Biochemist: The target is a type II toxin-antitoxin system HicA family toxin: MPSVPVISGQKALRTFTRAGWVYTRRHGSHMILTKPGMNTTLSIPDHKELDTGTLRSLIRKSGLTVEEFINLIY

The starting antibody Fv is: VH: EVQLVQSGAEVKKPGASVKVSCKASGYTFTSAQIHWVRQAPGQGLEWIGYIQPQFSFTTYRRKFQGRVTMTADTSTSTVYMELSSLRSEDTAVYYCARAGISNLPLDYWGQGTLVTVSS VL: DVQVTQSPSSLSASVGDRVTITCRSSQSLLLRNGKNLLSWYLHKPGKAPQLLIYEASTRASGVPDRFSGSGSGTDFTLTISSLQPEDFATYYCQQYYLQPWTFGQGTKVEIK

Structural biologist: Every structure, gain, loss and neutral result we discuss is computed rather than measured.

Biochemist: With each chain numbered sequentially, H: and L: marking the antibody's heavy and light chains, and target residues unprefixed, the first trial is L:L98P in CDR-L3. What happens?

Structural biologist: It is predicted to destabilize the complex. L:Leu98 rests against Ala19 on a target helix, whereas the proline variant has no reliable placement on the target. Proline may lack the reach for that nonpolar contact, or it may distort the loop. The starting design remains the parent.

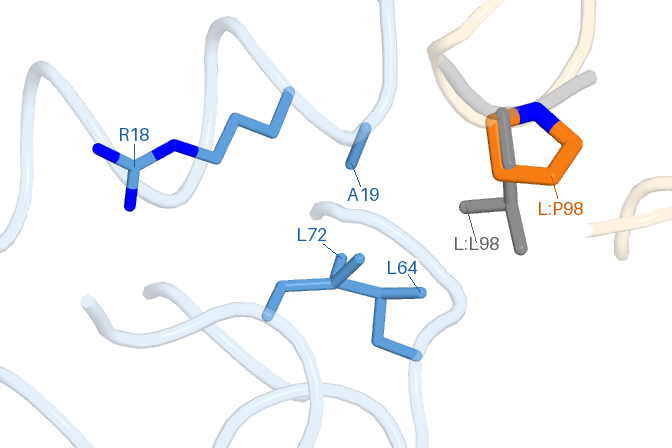
L:L98P is overlaid on the parent's pose near Arg18 and Ala19, with the old side chain gray, the new one orange and target residues blue. Throughout, dashed lines are the polar contacts of just the one model drawn; the discussion ignores those that don't recur across predictions.

Biochemist: What about H:F55K, in CDR-H2?

Structural biologist: That is a predicted loss. H:Phe55 lies against Tyr23 and Arg25 on a target strand. With lysine, the binding arrangement is uncertain, so I can only infer that a flexible, positive side chain is a poor neighbour for Arg25.

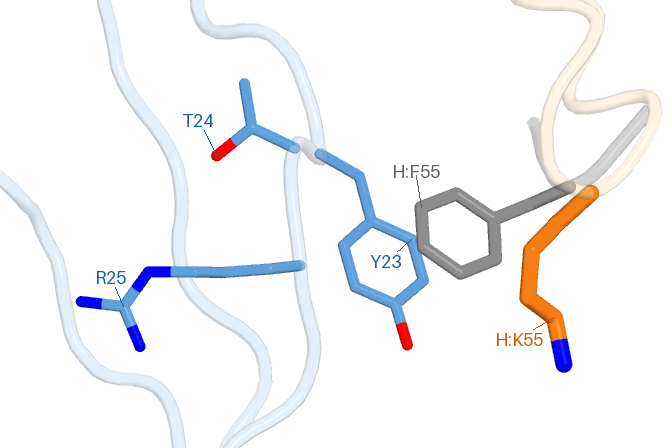
H:F55K is overlaid on the parent's pose beside Tyr23, Thr24 and Arg25.

Biochemist: L:R32D reverses a charge in CDR-L1. How does it fare?

Structural biologist: It comes out behind in the prediction. L:Arg32 only grazes Gly63, and the aspartate variant cannot be placed with confidence. So faint a contact does not explain the loss.

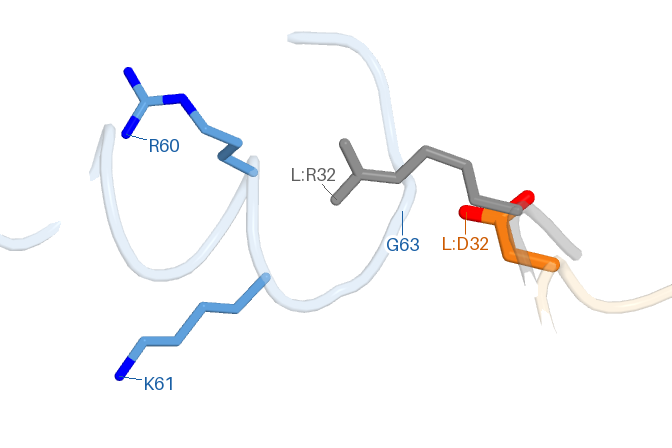
L:R32D is shown with Arg60, Lys61 and Gly63.

Biochemist: And L:E55Q, in CDR-L2?

Structural biologist: This substitution is predicted to be deleterious. L:Glu55 sits at the edge of the interface, just brushing Gly37. Glutamine keeps its approximate shape and removes the charge, yet no dependable complex emerges. The charge may matter, though the contacts do not show how.

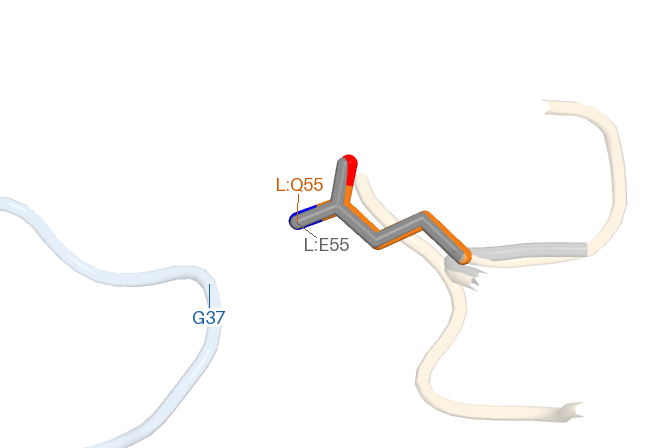
L:E55Q is overlaid on the parent's pose near Gly37.

Biochemist: Back in CDR-H2, what does H:F57R do?

Structural biologist: It is predicted to destabilize the complex. The ring of H:Phe57 nestles against Leu13 and Arg14 on the helix and Tyr23 on the strand. The variant's placement is unresolved, but arginine would plausibly cover that patch less well while bringing a positive charge close to Arg14.

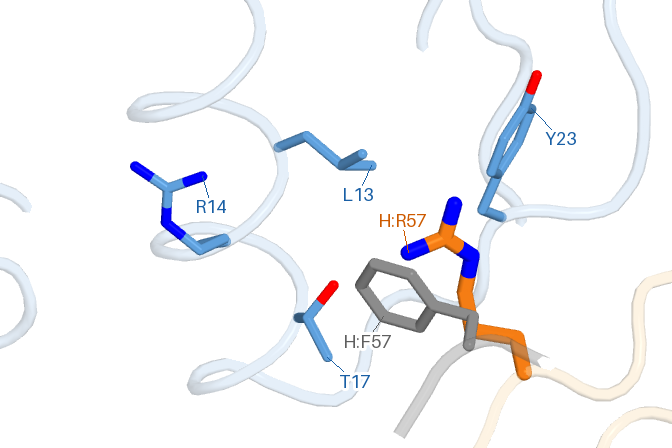
H:F57R appears among Leu13, Arg14, Thr17 and Tyr23.

Biochemist: How does L:L31T in CDR-L1 compare with the parent?

Structural biologist: It is a predicted gain, and this variant becomes the parent. L:Leu31 leans on Gly37 and Met38 in a target loop. Threonine keeps the Met38 contact and forms a hydrogen bond to the Gly37 backbone. Nearby, L:Asn33 gives up its own bond to that backbone and settles against Met38. A small hydroxyl-bearing residue probably suits this spot because glycine leaves its main chain accessible.

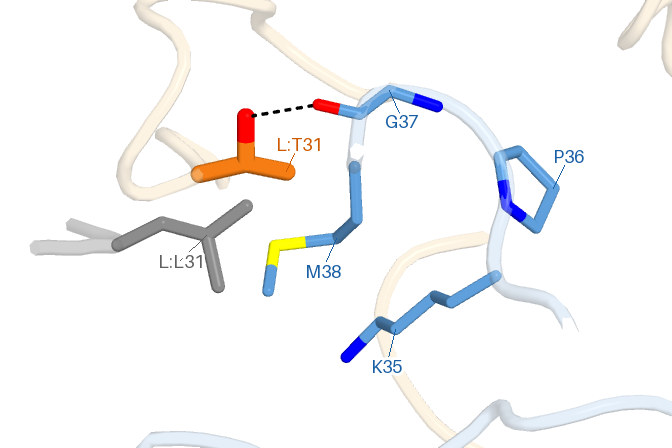
L:L31T is shown beside the target loop from Lys35 to Met38.

Biochemist: With that threonine in place, what comes of L:Y96I in CDR-L3?

Structural biologist: It is predicted to be neutral, so the parent keeps tyrosine. L:Tyr96 touches Pro36, while isoleucine finds no lasting partner. Elsewhere, H:Gln52 gains a hydrogen bond to the Tyr23 backbone, and H:Leu104 meets Val22 and Pro36. In exchange, H:Gln33 leaves Val22, and hydrogen bonds from L:Arg32 to Arg60 and from L:Tyr97 to Lys35 disappear. These changes may roughly cancel.

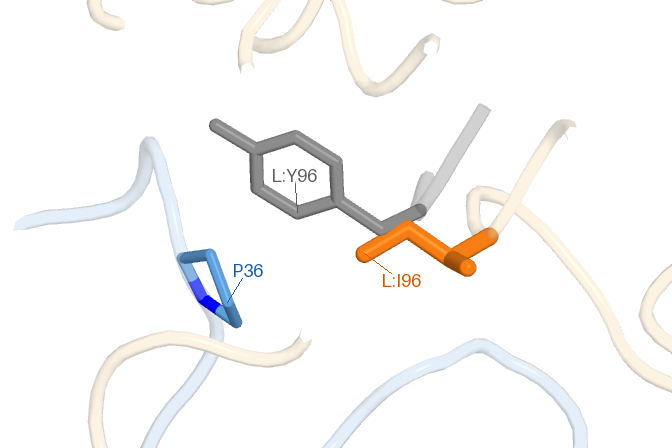
L:Y96I is shown next to Pro36.

Biochemist: H:Y50F takes a hydroxyl off CDR-H2. What is the result?

Structural biologist: The variant comes out behind in the prediction. H:Tyr50 makes only glancing contact with Thr17, Trp21 and Val22. Phenylalanine sits more closely against Thr17, but H:Phe57 loses its contact with Tyr23. The hydroxyl may help arrange the surrounding side chains, even though it has no clear partner on the target.

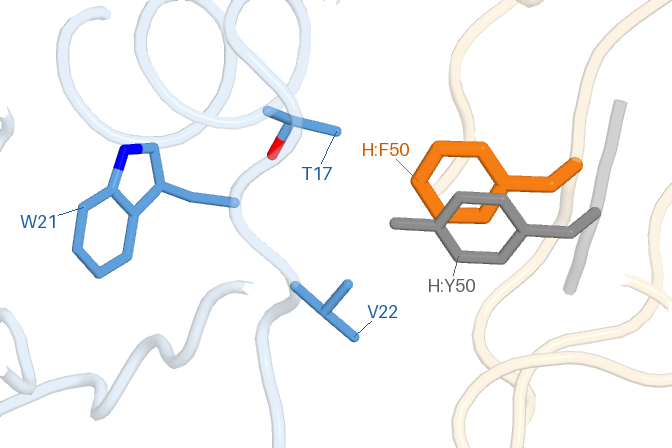
H:Y50F appears with Thr17, Trp21 and Val22.

Biochemist: What does the prediction say about H:F57G?

Structural biologist: It shows a large loss. In this parent, H:Phe57 spans Leu13, Arg14, Thr17 and Tyr23, and with glycine there is no trustworthy binding arrangement. Glycine offers no side chain to cover the patch and may also loosen the loop. Taken with arginine, this suggests a need for nonpolar bulk.

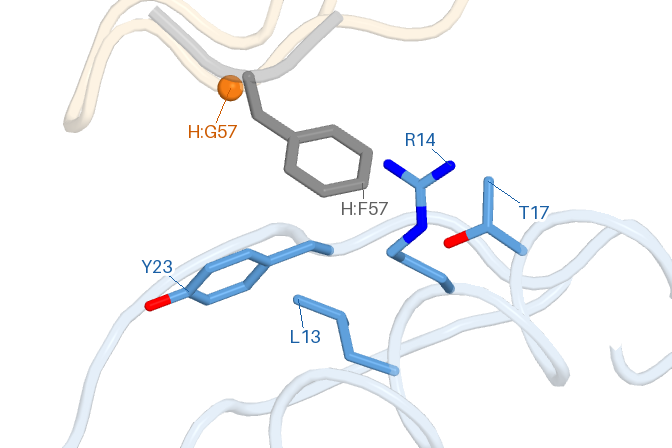
H:F57G is shown with Leu13, Arg14, Thr17 and Tyr23.

Biochemist: And H:F55P, two residues away?

Structural biologist: That is predicted to stabilize the complex greatly, and it joins L:L31T in the parent. Proline touches Tyr23, Thr24 and Arg25, just as phenylalanine does in the preceding parent. H:Gln52 gains a hydrogen bond to the Tyr23 backbone, while H:Gln33 parts from Val22 and L:Tyr96 from Pro36. Because proline restricts backbone rotation, it may hold CDR-H2 in a shape that fits the strand.

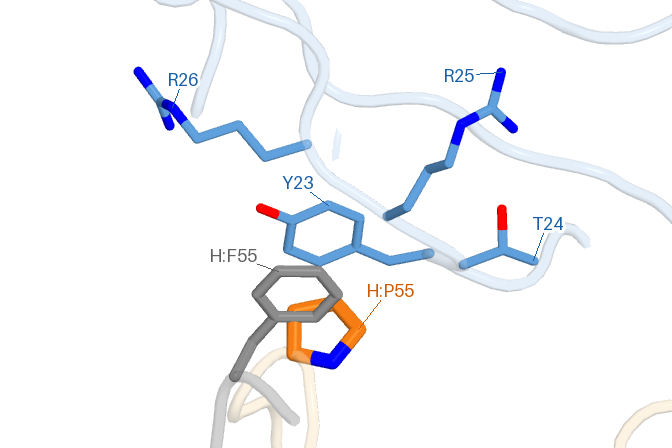
H:F55P is shown alongside Tyr23, Thr24, Arg25 and Arg26.

Biochemist: What happens when that position becomes acidic, with H:P55E?

Structural biologist: The substitution is predicted to be strongly deleterious. Glutamate keeps the Tyr23 contact and forms a salt bridge with Arg26, but leaves Thr24 and Arg25. H:Gln52 loses its hydrogen bond, H:Phe57 comes off Thr17, and L:Asn33 comes off Asn39. New contacts with Val22 and Gly63 do not make up the difference. The salt bridge seems to be worth less than the fit that proline provides.

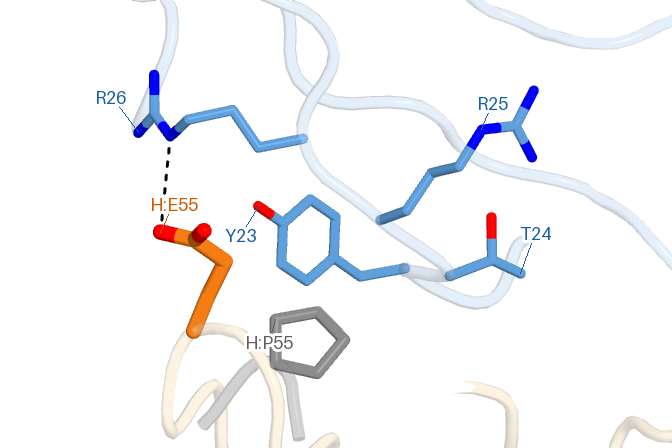
H:P55E appears beside the target segment from Tyr23 to Arg26.

Biochemist: And an aromatic residue there, with H:P55Y?

Structural biologist: It comes out far behind in the prediction. Tyrosine contacts Tyr23, Arg25 and Arg26 and hydrogen-bonds to the Arg26 backbone, and H:Gln33 returns to Val22. As with glutamate, however, both the Thr24 contact and the bond from H:Gln52 to Tyr23 are lost. Reaching toward Arg26 may come at the expense of sitting snugly along the strand.

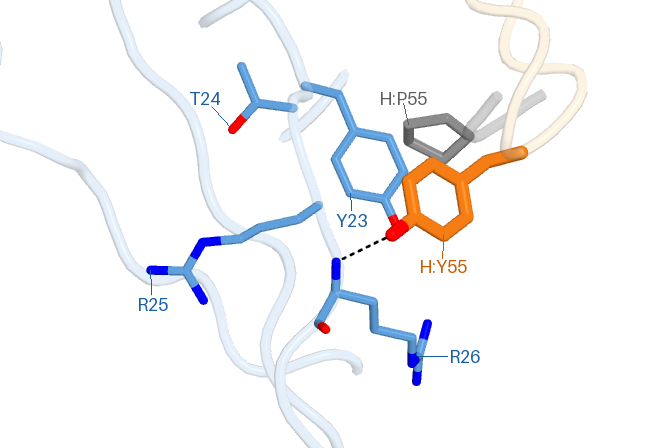
H:P55Y is shown with Tyr23, Thr24, Arg25 and Arg26.

Biochemist: Turning to CDR-H3, how does H:N103T do?

Structural biologist: It is predicted to be beneficial and is carried into the parent. H:Asn103 bonds to the Gly37 backbone in the starting design, but by now has no consistent target contact. Threonine only skims Pro36, while L:Asn33 loses contact with Met38 and L:Leu37 eases away from Pro36. These contacts do not account for the gain, though a branched side chain could influence the loop's shape.

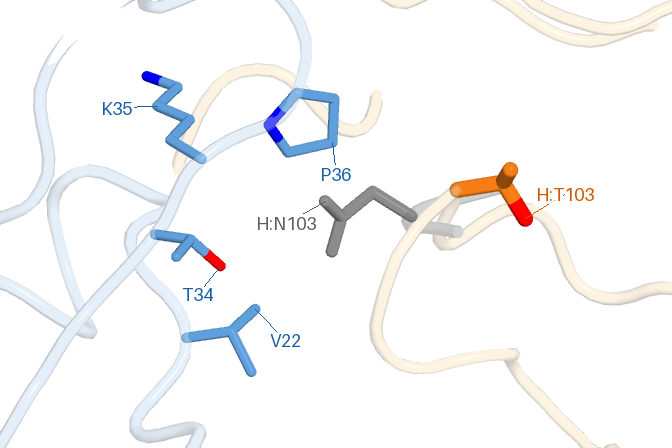
H:N103T appears with Val22, Thr34, Lys35 and Pro36.

Biochemist: What follows from L:L37A, in CDR-L1?

Structural biologist: A large predicted loss. L:Leu37 lightly touches Lys35 and Pro36, and alanine keeps neither contact. L:Asn33 regains Met38, but L:Lys35 loses its contact with Gly37, and the L:Tyr97 backbone loses its hydrogen bond to the target's Lys35. I infer that leucine supports the light-chain residues around this target loop, despite making little direct contact itself.

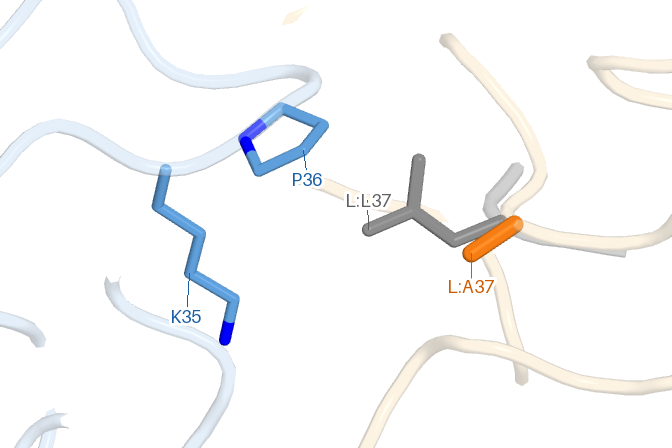
L:L37A is shown near the target's Lys35 and Pro36.

Biochemist: Where does H:F57S stand against the parent?

Structural biologist: It is predicted to destabilize the complex severely. Serine maintains none of the ring's contacts with Leu13, Arg14, Thr17 and Tyr23. The antibody shifts on the target, and the H:Thr58 backbone loses its hydrogen bond to Arg14, although L:Asn33 picks up Met38. Arginine, glycine and serine all fall short here, which suggests that the ring anchors the heavy chain.

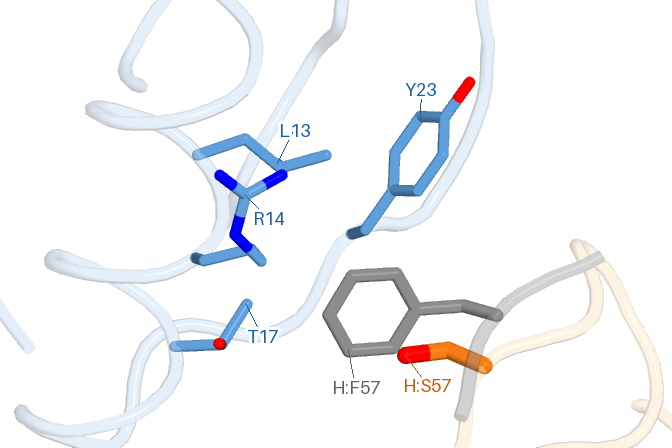
H:F57S appears among Leu13, Arg14, Thr17 and Tyr23.

Biochemist: H:P55F puts the original residue back. What does that do?

Structural biologist: It comes out behind in the prediction, so proline stays. Both residues contact Tyr23, Thr24 and Arg25, and nothing else notably changes, so contacts alone do not explain the difference. An effect on the loop's backbone remains a plausible reading, since proline outranks phenylalanine, tyrosine and glutamate, and lysine trails phenylalanine.

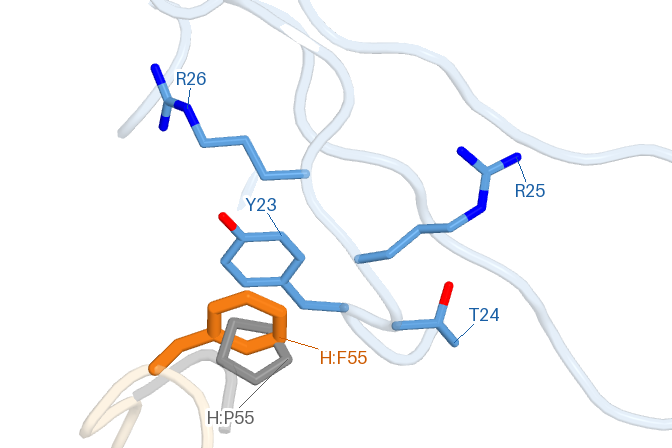
H:P55F is shown beside Tyr23, Thr24, Arg25 and Arg26.

Biochemist: Which design is best overall?

Structural biologist: The one carrying L:L31T, H:F55P and H:N103T. It comes out far ahead of the start in the prediction, with a confidently modelled interface. Its sequence is: VH: EVQLVQSGAEVKKPGASVKVSCKASGYTFTSAQIHWVRQAPGQGLEWIGYIQPQPSFTTYRRKFQGRVTMTADTSTSTVYMELSSLRSEDTAVYYCARAGISTLPLDYWGQGTLVTVSS VL: DVQVTQSPSSLSASVGDRVTITCRSSQSLLTRNGKNLLSWYLHKPGKAPQLLIYEASTRASGVPDRFSGSGSGTDFTLTISSLQPEDFATYYCQQYYLQPWTFGQGTKVEIK

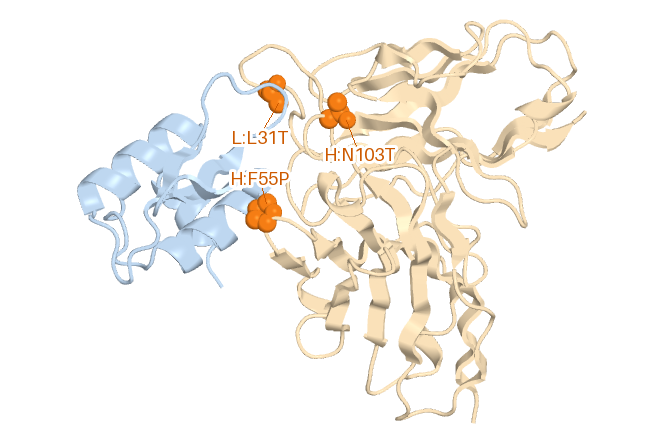
The whole final complex is shown with the target pale blue, the antibody pale orange and the side chains that differ from the start as orange spheres.

Biochemist: So what does this target want from a binder?

Structural biologist: The predictions favor an aromatic ring, H:Phe57, over Leu13, Arg14, Thr17 and Tyr23, with the H:Thr58 backbone bonded to Arg14. Along the strand, they favor compact, rigid H:Pro55 against Tyr23 through Arg25. In the final model, H:Gln52 bonds to the Tyr23 backbone, and nonpolar H:Ile101 and H:Leu104 cover Val22.

At the target loop from Lys35 to Asn39, they favor small polar residues: L:Thr31 bonded to the Gly37 backbone, alongside L:Asn33, and H:Thr103 near Pro36, with leucine's bulk retained at L:Leu37. CDR-L3 adds L:Leu98 against Ala19 and hydrogen bonds from L:Tyr97 to Lys35 and from L:Gln99 to the Thr17 and Arg18 backbone.

They disfavor small or positively charged replacements for H:Phe57, larger or charged ones for H:Pro55, and proline in place of L:Leu98. They also favor keeping H:Tyr50, L:Arg32, L:Leu37 and L:Glu55, where light contact with the target does not make a residue safe to replace.